# Changes to a minibinder against a DUF892 family protein

The target is a DUF892 family protein from Pseudomonadota.

Target sequence: MIEPKLDPEVIHTQVDLLAAAIHIDRYVIDAMDRLEEEFAEIHSLTMQTFKQLSRNKHDLNDKVTSSKVVPGEDVKCNLEKITQYNEQMEKVANSPKERLQRLCACCDRSFAFYGNIIKSTDDEATKLAAQGLASDALDRIGILRQALGNECGCDNLDS

Starting binder, the first template: MSEEERKEKKEFILDLMIAVVRKERDEVPNADELLDKLNRYKERLKNDEDVTKKELEDLVKELMEAFPGNKKEKLEVMREYFKKLLKEE

Folding the sequences together gives this model.
């Protein structure tokens, strides 16, 4: 099964981008909730790193609950395919390490997605939003990298 | 890698550095000075003046020195990404 990707070409407006970002953030929040439940089995996490992950989740949850953005149909279809794939992979891969690796991969792909928008968009408002979102994605990758060492980070951004 | 492709990658690197500094403006005391400097490098690229790999690496070091410790990990991720992006093959 080929893993579906976020398609920069379905993003036409700032609203499309924000809808995609909210959907990605929701997935990340849910994945972090599962990691918190399984913390005792992931002994590589330090208490400081765990506190940073929890703080990031809290900030993301506040951002998502305050947002009411509806994606366009192309964006909605793209996001639904990604959601279905992620849900199936959660059923197949049960280890905490595999869940953490998939969360890291999701964060890497979201950063690449926002980077592609920065490079391709003709709309200044969309470009500024993508720049902010790319910076947020780097924050998230940085937190997860502290949890895993170097296995999560940019090393996999283009592969 | 073509010269145009390399220029686009350098512009992206500068855009990303600007985004990171702008996001942390309140926690970086010299943020406005860094943004002015980064924009001057963007102007050089727009005017077909070369910006070297060394100059970009030095800019990342300036950001690393200016950012608070709890924000340095994202700069490390960014630095590693830039190294891969500019790697010649």
């Amino acid at each position: 099964m080929i893993e579906p990707k976020l398609d920069p070409e379905v993003i036409h407006t700032q609203v499309d981008l924000l809808a995609a970002a909210i959907h990605i953030d929701r997935y990340v929040i849910d994945a972090m909730d599962r990691l918190e439940e399984e913390f005792a089995e992931i002994h590589s996490l330090t208490m400081q790193t765990f506190k940073q992950l929890s703080r990031n989740k809290h900030d993301l949850n506040d951002k998502v609950t305050s947002s009411k953005v509806v994606p366009g149909e192309d964006v909605k279809c793209n996001l639904e395919k990604i959601t279905q794939y992620n849900e199936q992979m959660e059923k197949v891969a049960n280890s905490p390490k595999e869940r953490l690796q998939r969360l890291c991969a999701c964060c890497d792909r979201s950063f690449a997605f926002y980077g592609n928008i920065i490079k391709s968009t003709d709309d200044e408002a969309t470009k500024l939003a993508a720049q902010g979102l790319a910076s947020d994605a780097l924050d998230r990758i940085g937190i997860l990298r502290q949890a895993l060492g170097n296995e999560c980070g940019c090393d996999n951004l283009d592969s | 890698m073509s010269e145009e492709e390399r220029k686009e990658k350098k512009e992206f690197i500068l855009d990303l550095m600007i985004a990171v500094v702008r996001k942390e403006r309140d926690e970086v005391p010299n943020a406005d000075e860094l943004l002015d400097k980064l924009n001057r490098y963007k102007e050089r690229l727009k005017n077909d003046e070369d910006v070297t790999k060394k100059e970009l690496e030095d800019l990342v070091k300036e950001l690393m020195e200016a950012f608070p410790g709890n924000k340095k990990e994202k700069l490390e991720v960014m630095r590693e990404y830039f190294k891969k992006l500019l790697k010649e093959e």

All structures and shifts in binding described here are computed predictions, not measurements.

## Helix 1 side chains

The first design changes D to Y at position 15, where the binder's aspartate forms a salt bridge with target K127. Computed binding goes down sharply. No reliable pose emerges, perhaps because a bulky, neutral ring cannot replace the charge pair.

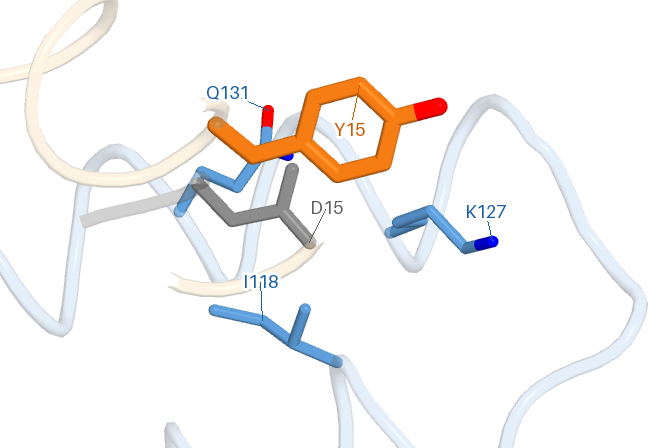
D to Y at position 15 near target I118, K127 and Q131, with the old side chain gray, the new one orange and target residues blue. Here and below, any dashes link polar atoms that lie close in one sampled model; the discussion ignores those that don't recur across predictions.

Next comes E to R at position 24, whose glutamate lies near the like-charged target D139. This design is far inferior by the score. Its placement is uncertain, and the contacts do not explain why removing an apparent repulsion costs so much.

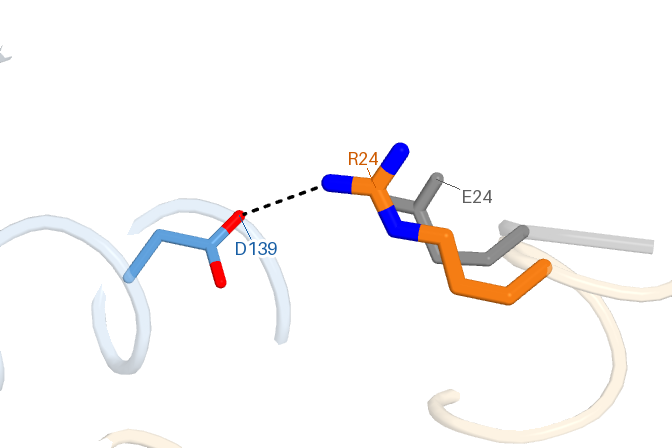
E to R at position 24, with target D139.

The change F to L at position 12 replaces a ring resting against target G115, I118 and K119. The design is expected to be a stronger binder and becomes the template. Leucine keeps G115 and I118, while binder E8 takes up K119 and binder K23 pairs with target D139. A smaller hydrophobic side chain may settle more easily here.

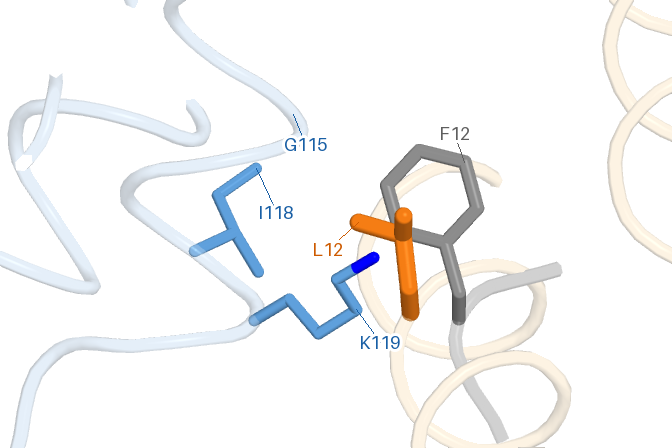
F to L at position 12, with target G115, I118 and K119.

Two changes come together: K to Q at position 23 and E to Y at position 24. The lysine lies against target S135 and forms salt bridges with D136 and D139, and the glutamate is near D139. Computed binding falls steeply. Q23 hydrogen-bonds to S135 and D136, and Y24 to D139. Neutral bonds may be poor substitutes for the salt bridges, though either change could be responsible.

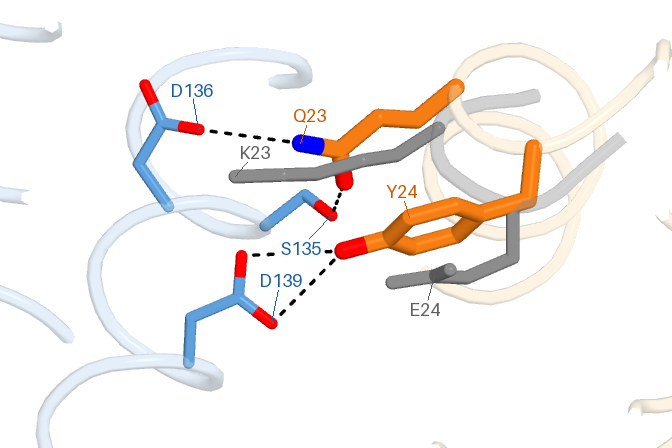
K to Q at position 23 and E to Y at position 24, with target S135, D136 and D139.

## Position 19, helix 4 and the neighboring loop

The following design combines A to N at position 19 with K to H at position 74, in helix 4. The alanine touches target Q131, while the lysine lies along target L138 and pairs with D139. By the score, the result is much inferior. It has no dependable pose; crowding at 19 and loss of charge at 74 are both plausible causes.

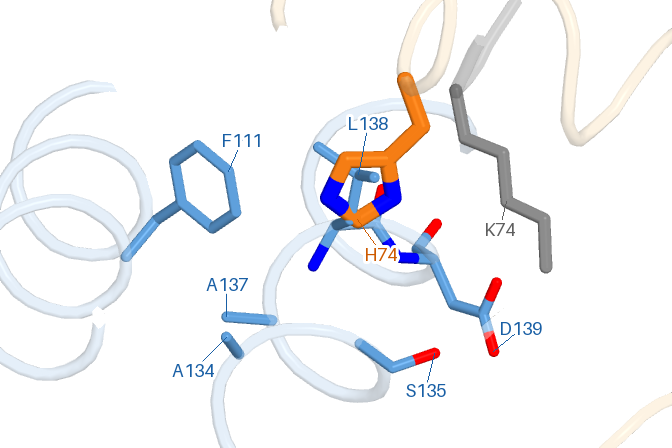
K to H at position 74, laid onto the template's pose, with target F111, A134, S135, A137, L138 and D139.

A to G at position 19 removes the methyl group that touches target Q131. Computed binding goes up, and this is the new template. Glycine only grazes Q131 and S135, but the backbone of binder D15 now hydrogen-bonds to Q131, and binder V20 meets S135. Losing the side chain probably lets helix 1 sit closer.

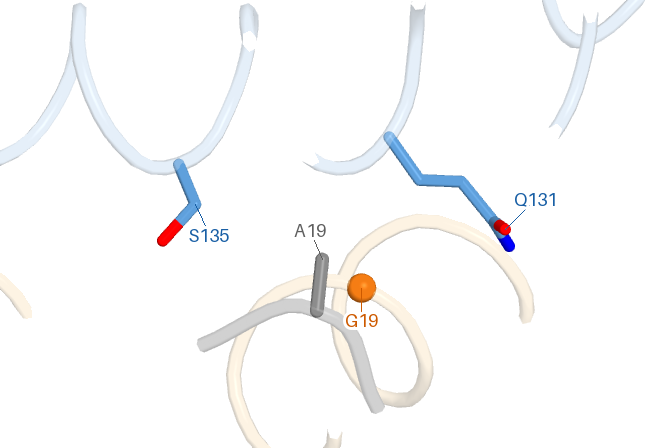
A to G at position 19, with target Q131 and S135.

N to S at position 70 accompanies Y to F at position 81. The asparagine is in a loop with no lasting target contact, and the tyrosine leans on target F111. The pair is superior by the score, so both changes enter the template. S70 also makes no lasting contact, F81 stays on F111, and binder D15 gains packing and another hydrogen bond with target Q131. A nonpolar ring may suit F111, but the two changes cannot be credited separately.

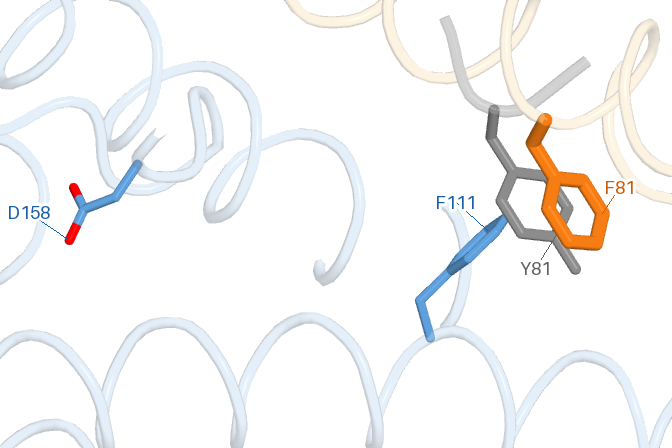
Y to F at position 81, with target F111 and D158.

K to A at position 74 shortens a side chain that hydrogen-bonds to target S135, lies along L138 and forms a salt bridge with D139. A weaker binder is expected. Alanine retains only L138, which suggests that lysine's reach and charged tip both matter.

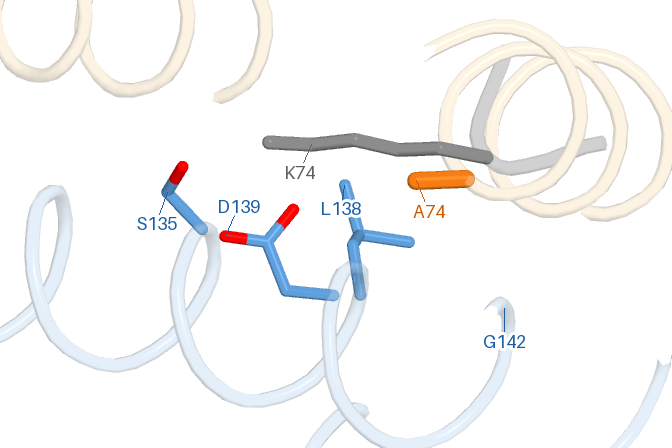
K to A at position 74, with target S135, L138, D139 and G142.

## Around target Q131, S135 and D139

E to Y at position 24 now appears alone, replacing the glutamate beside target D139. Computed binding drops a long way. Tyrosine hydrogen-bonds to D139, but binder V20 loses target S135 and binder K23 loses G132. Since arginine also fares badly here, a larger side chain may unsettle this stretch of helix 1.

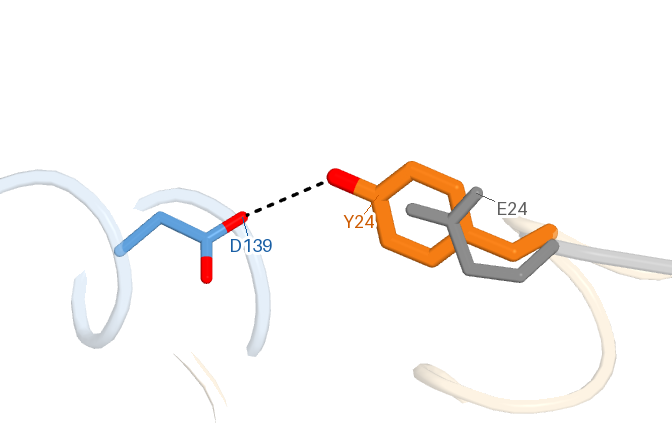
E to Y at position 24, with target D139 and the old binder laid onto the new pose.

Another design pairs G to S at position 19 with F to Y at position 81. The glycine skims target Q131 and S135, and the phenylalanine rests on F111. This combination is far inferior by the score. The pose shifts: Y81 hydrogen-bonds to target D108 and touches F111, L138, C154 and L157, while S19 holds no steady contact and binder D15 loses its backbone bond to Q131. The new contacts apparently do not make up for disturbing helix 1, though neither change is isolated.

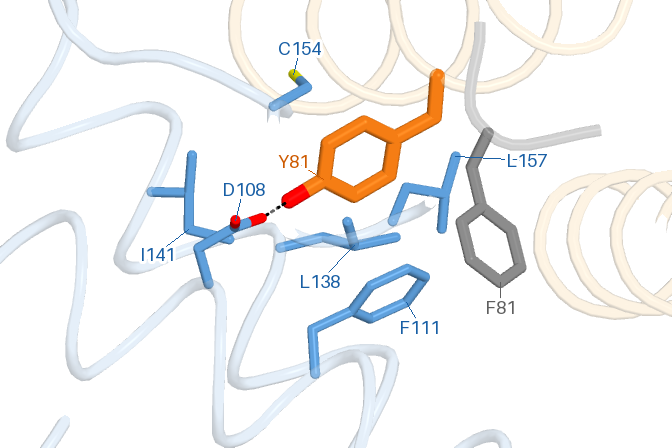
F to Y at position 81, with target D108, F111, L138, I141, C154 and L157.

R to N at position 22 comes with K to V at position 74. The arginine hydrogen-bonds to target Q131, and the lysine engages S135, L138 and D139. The prediction is a much weaker binder. N22 has no steady partner, and V74 touches L138 and D139 without a salt bridge or hydrogen bond. Both shorter side chains give up polar links, so either may contribute.

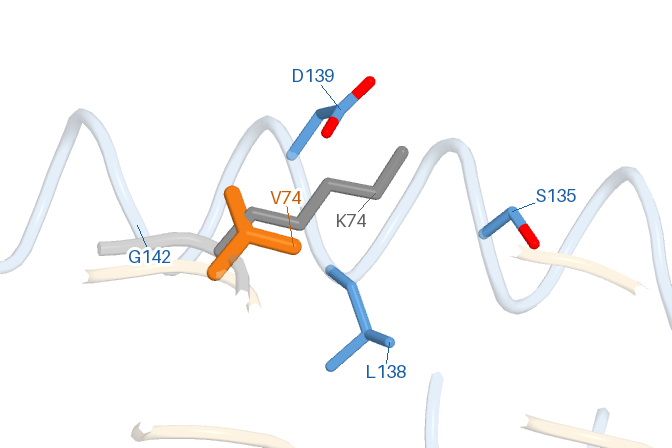
K to V at position 74, with target S135, L138, D139 and G142.

L to I at position 12 reshapes the side chain covering target G115, I118 and K119. Computed binding goes down. Isoleucine keeps only K119, although binder L16 picks up I118. Branching next to the backbone probably fits this patch less well than leucine's more distant fork.

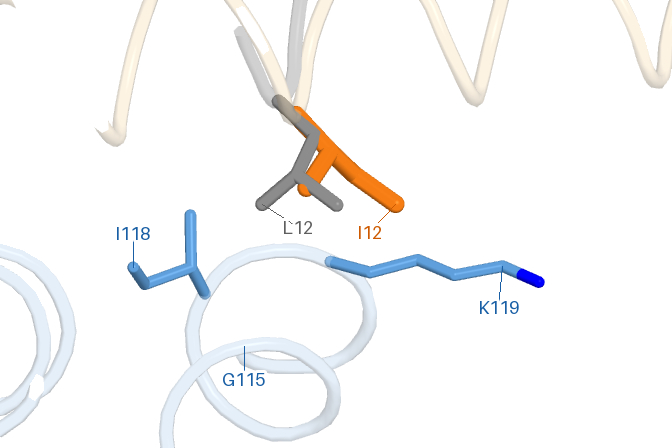
L to I at position 12, with target G115, I118 and K119.

In the loop, K to E at position 71 reverses a charge that pairs with target D139. The score rates this design as greatly inferior. Glutamate now sits near D139, and attraction turning into repulsion is the likely reason.

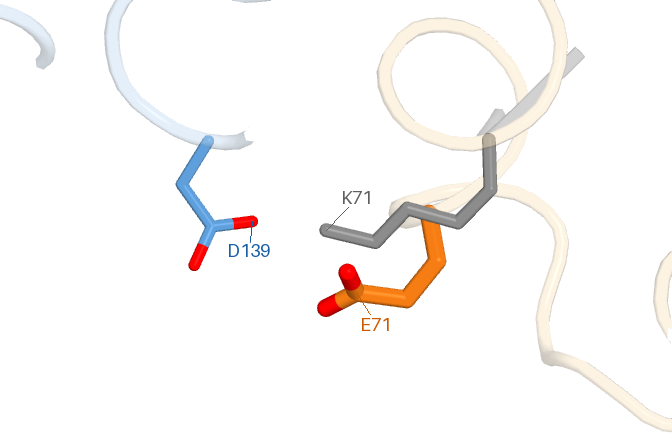
K to E at position 71, with target D139.

## Along target F111, Q131, L138 and R145

V to E at position 77 is combined with E to F at position 80. The valine nestles against target L138, I141 and R145, and the glutamate forms a salt bridge with R145. The design is expected to bind more weakly. E77 takes over the salt bridge but loses L138, and F80 only brushes R145. Moving the charge may cost hydrophobic packing, though the two effects are not separated.

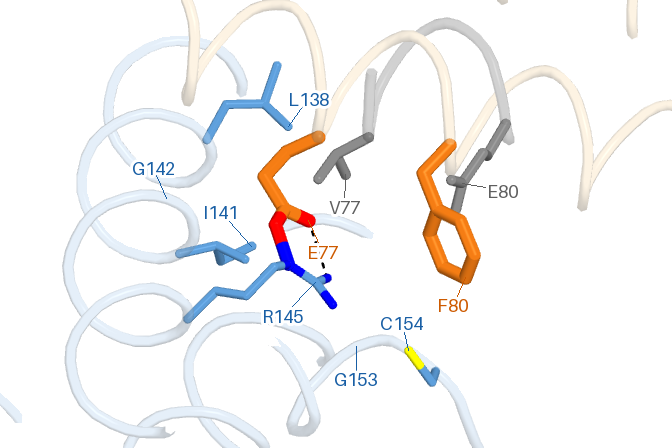
V to E at position 77 and E to F at position 80, with target L138, I141, G142, R145, G153 and C154.

G to T at position 19 adds a branched side chain where the binder just skims target Q131 and S135. Computed binding goes down by a wide margin. Threonine touches Q131, but binder D15 loses its hydrogen bonds to that residue and its contact with I118. As with the other residues tried here, anything larger than glycine seems to hinder a close approach.

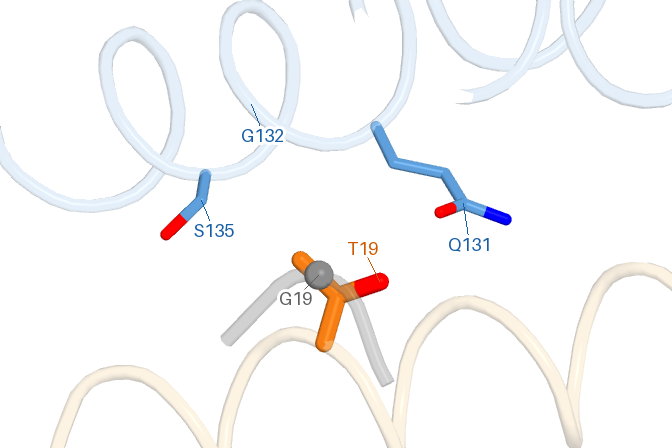
G to T at position 19, with target Q131, G132 and S135.

L to R at position 16 replaces a leucine lying against target F111. A far weaker binder is predicted. No trustworthy pose is found, plausibly because a long, charged side chain is ill suited to this hydrophobic spot.

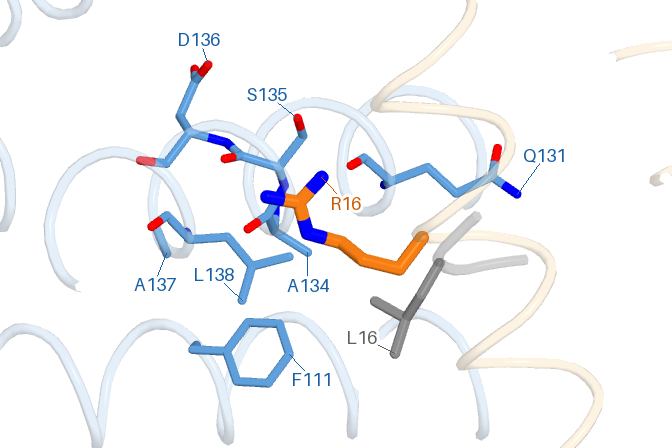
L to R at position 16, laid onto the template's pose, with target F111, Q131, A134, S135, D136, A137 and L138.

M to L at position 78 alters a side chain in contact with target L138. By the score, it is inferior. Leucine still touches L138, so the local contacts offer little explanation. Binder D15 and K23 lose packing with target Q131 and G132, respectively, hinting that flexible methionine helps the helices seat together.

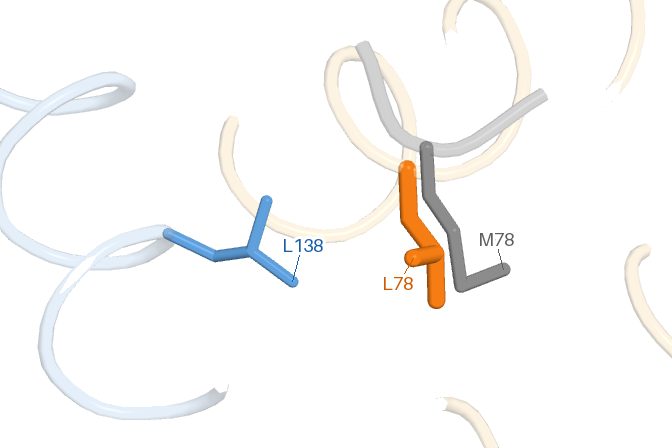
M to L at position 78, with target L138.

V to T at position 77 joins E to P at position 80. The valine covers target L138, I141 and R145, and the glutamate pairs with R145. Computed binding declines heavily. T77 touches I141 and G142 but leaves L138, and P80 scarcely reaches R145. Lost packing, the missing salt bridge and proline's tendency to break helices could all contribute.

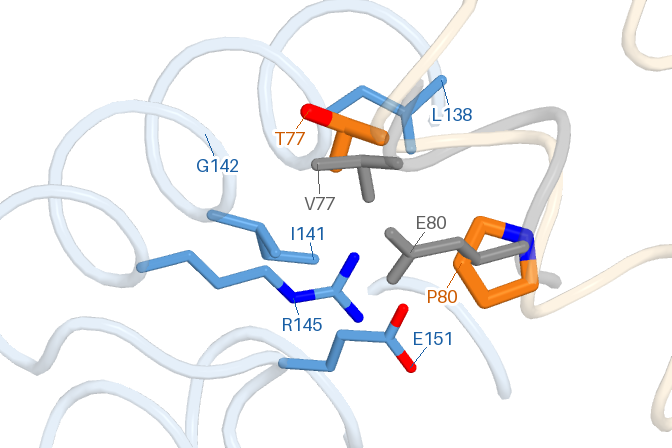
V to T at position 77 and E to P at position 80, with target L138, I141, G142, R145 and E151 and the old binder laid onto the new pose.

## What this target wants from a binder

The best design carries F to L at position 12, A to G at position 19, N to S at position 70 and Y to F at position 81. It is expected to be a much stronger binder than the start, and its interface is predicted with confidence.

Final sequence: MSEEERKEKKELILDLMIGVVRKERDEVPNADELLDKLNRYKERLKNDEDVTKKELEDLVKELMEAFPGSKKEKLEVMREFFKKLLKEE

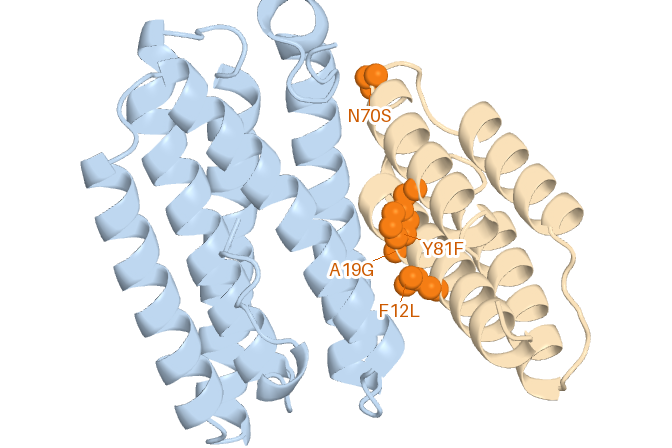
The final complex, with the target pale blue, the binder pale orange and side chains that differ from the start as orange spheres.

On helix 1, the predictions favor leucine at 12 against target G115 and I118, and leucine at 16 against F111. They favor glycine at 19, apparently leaving room for binder D15 to hydrogen-bond to target Q131. Glutamate at 24 outperforms both larger replacements despite its nearness to target D139.

In the loop and helix 4, they favor lysines at 71 and 74 facing target D139, and methionine at 78 on L138. Support for the rest comes only from paired changes: binder R22 bonding to target Q131, K23 pairing with D136, V77 on L138 and I141, E80 pairing with R145, and F81 on F111 together with S70.

The predictions disfavor bulk at 15, 19 and 24, isoleucine at 12, arginine at 16, and removing or reversing the positive charges near target D139. A new hydrogen bond at one position can coincide with lost packing elsewhere, so each change is best judged across the whole interface.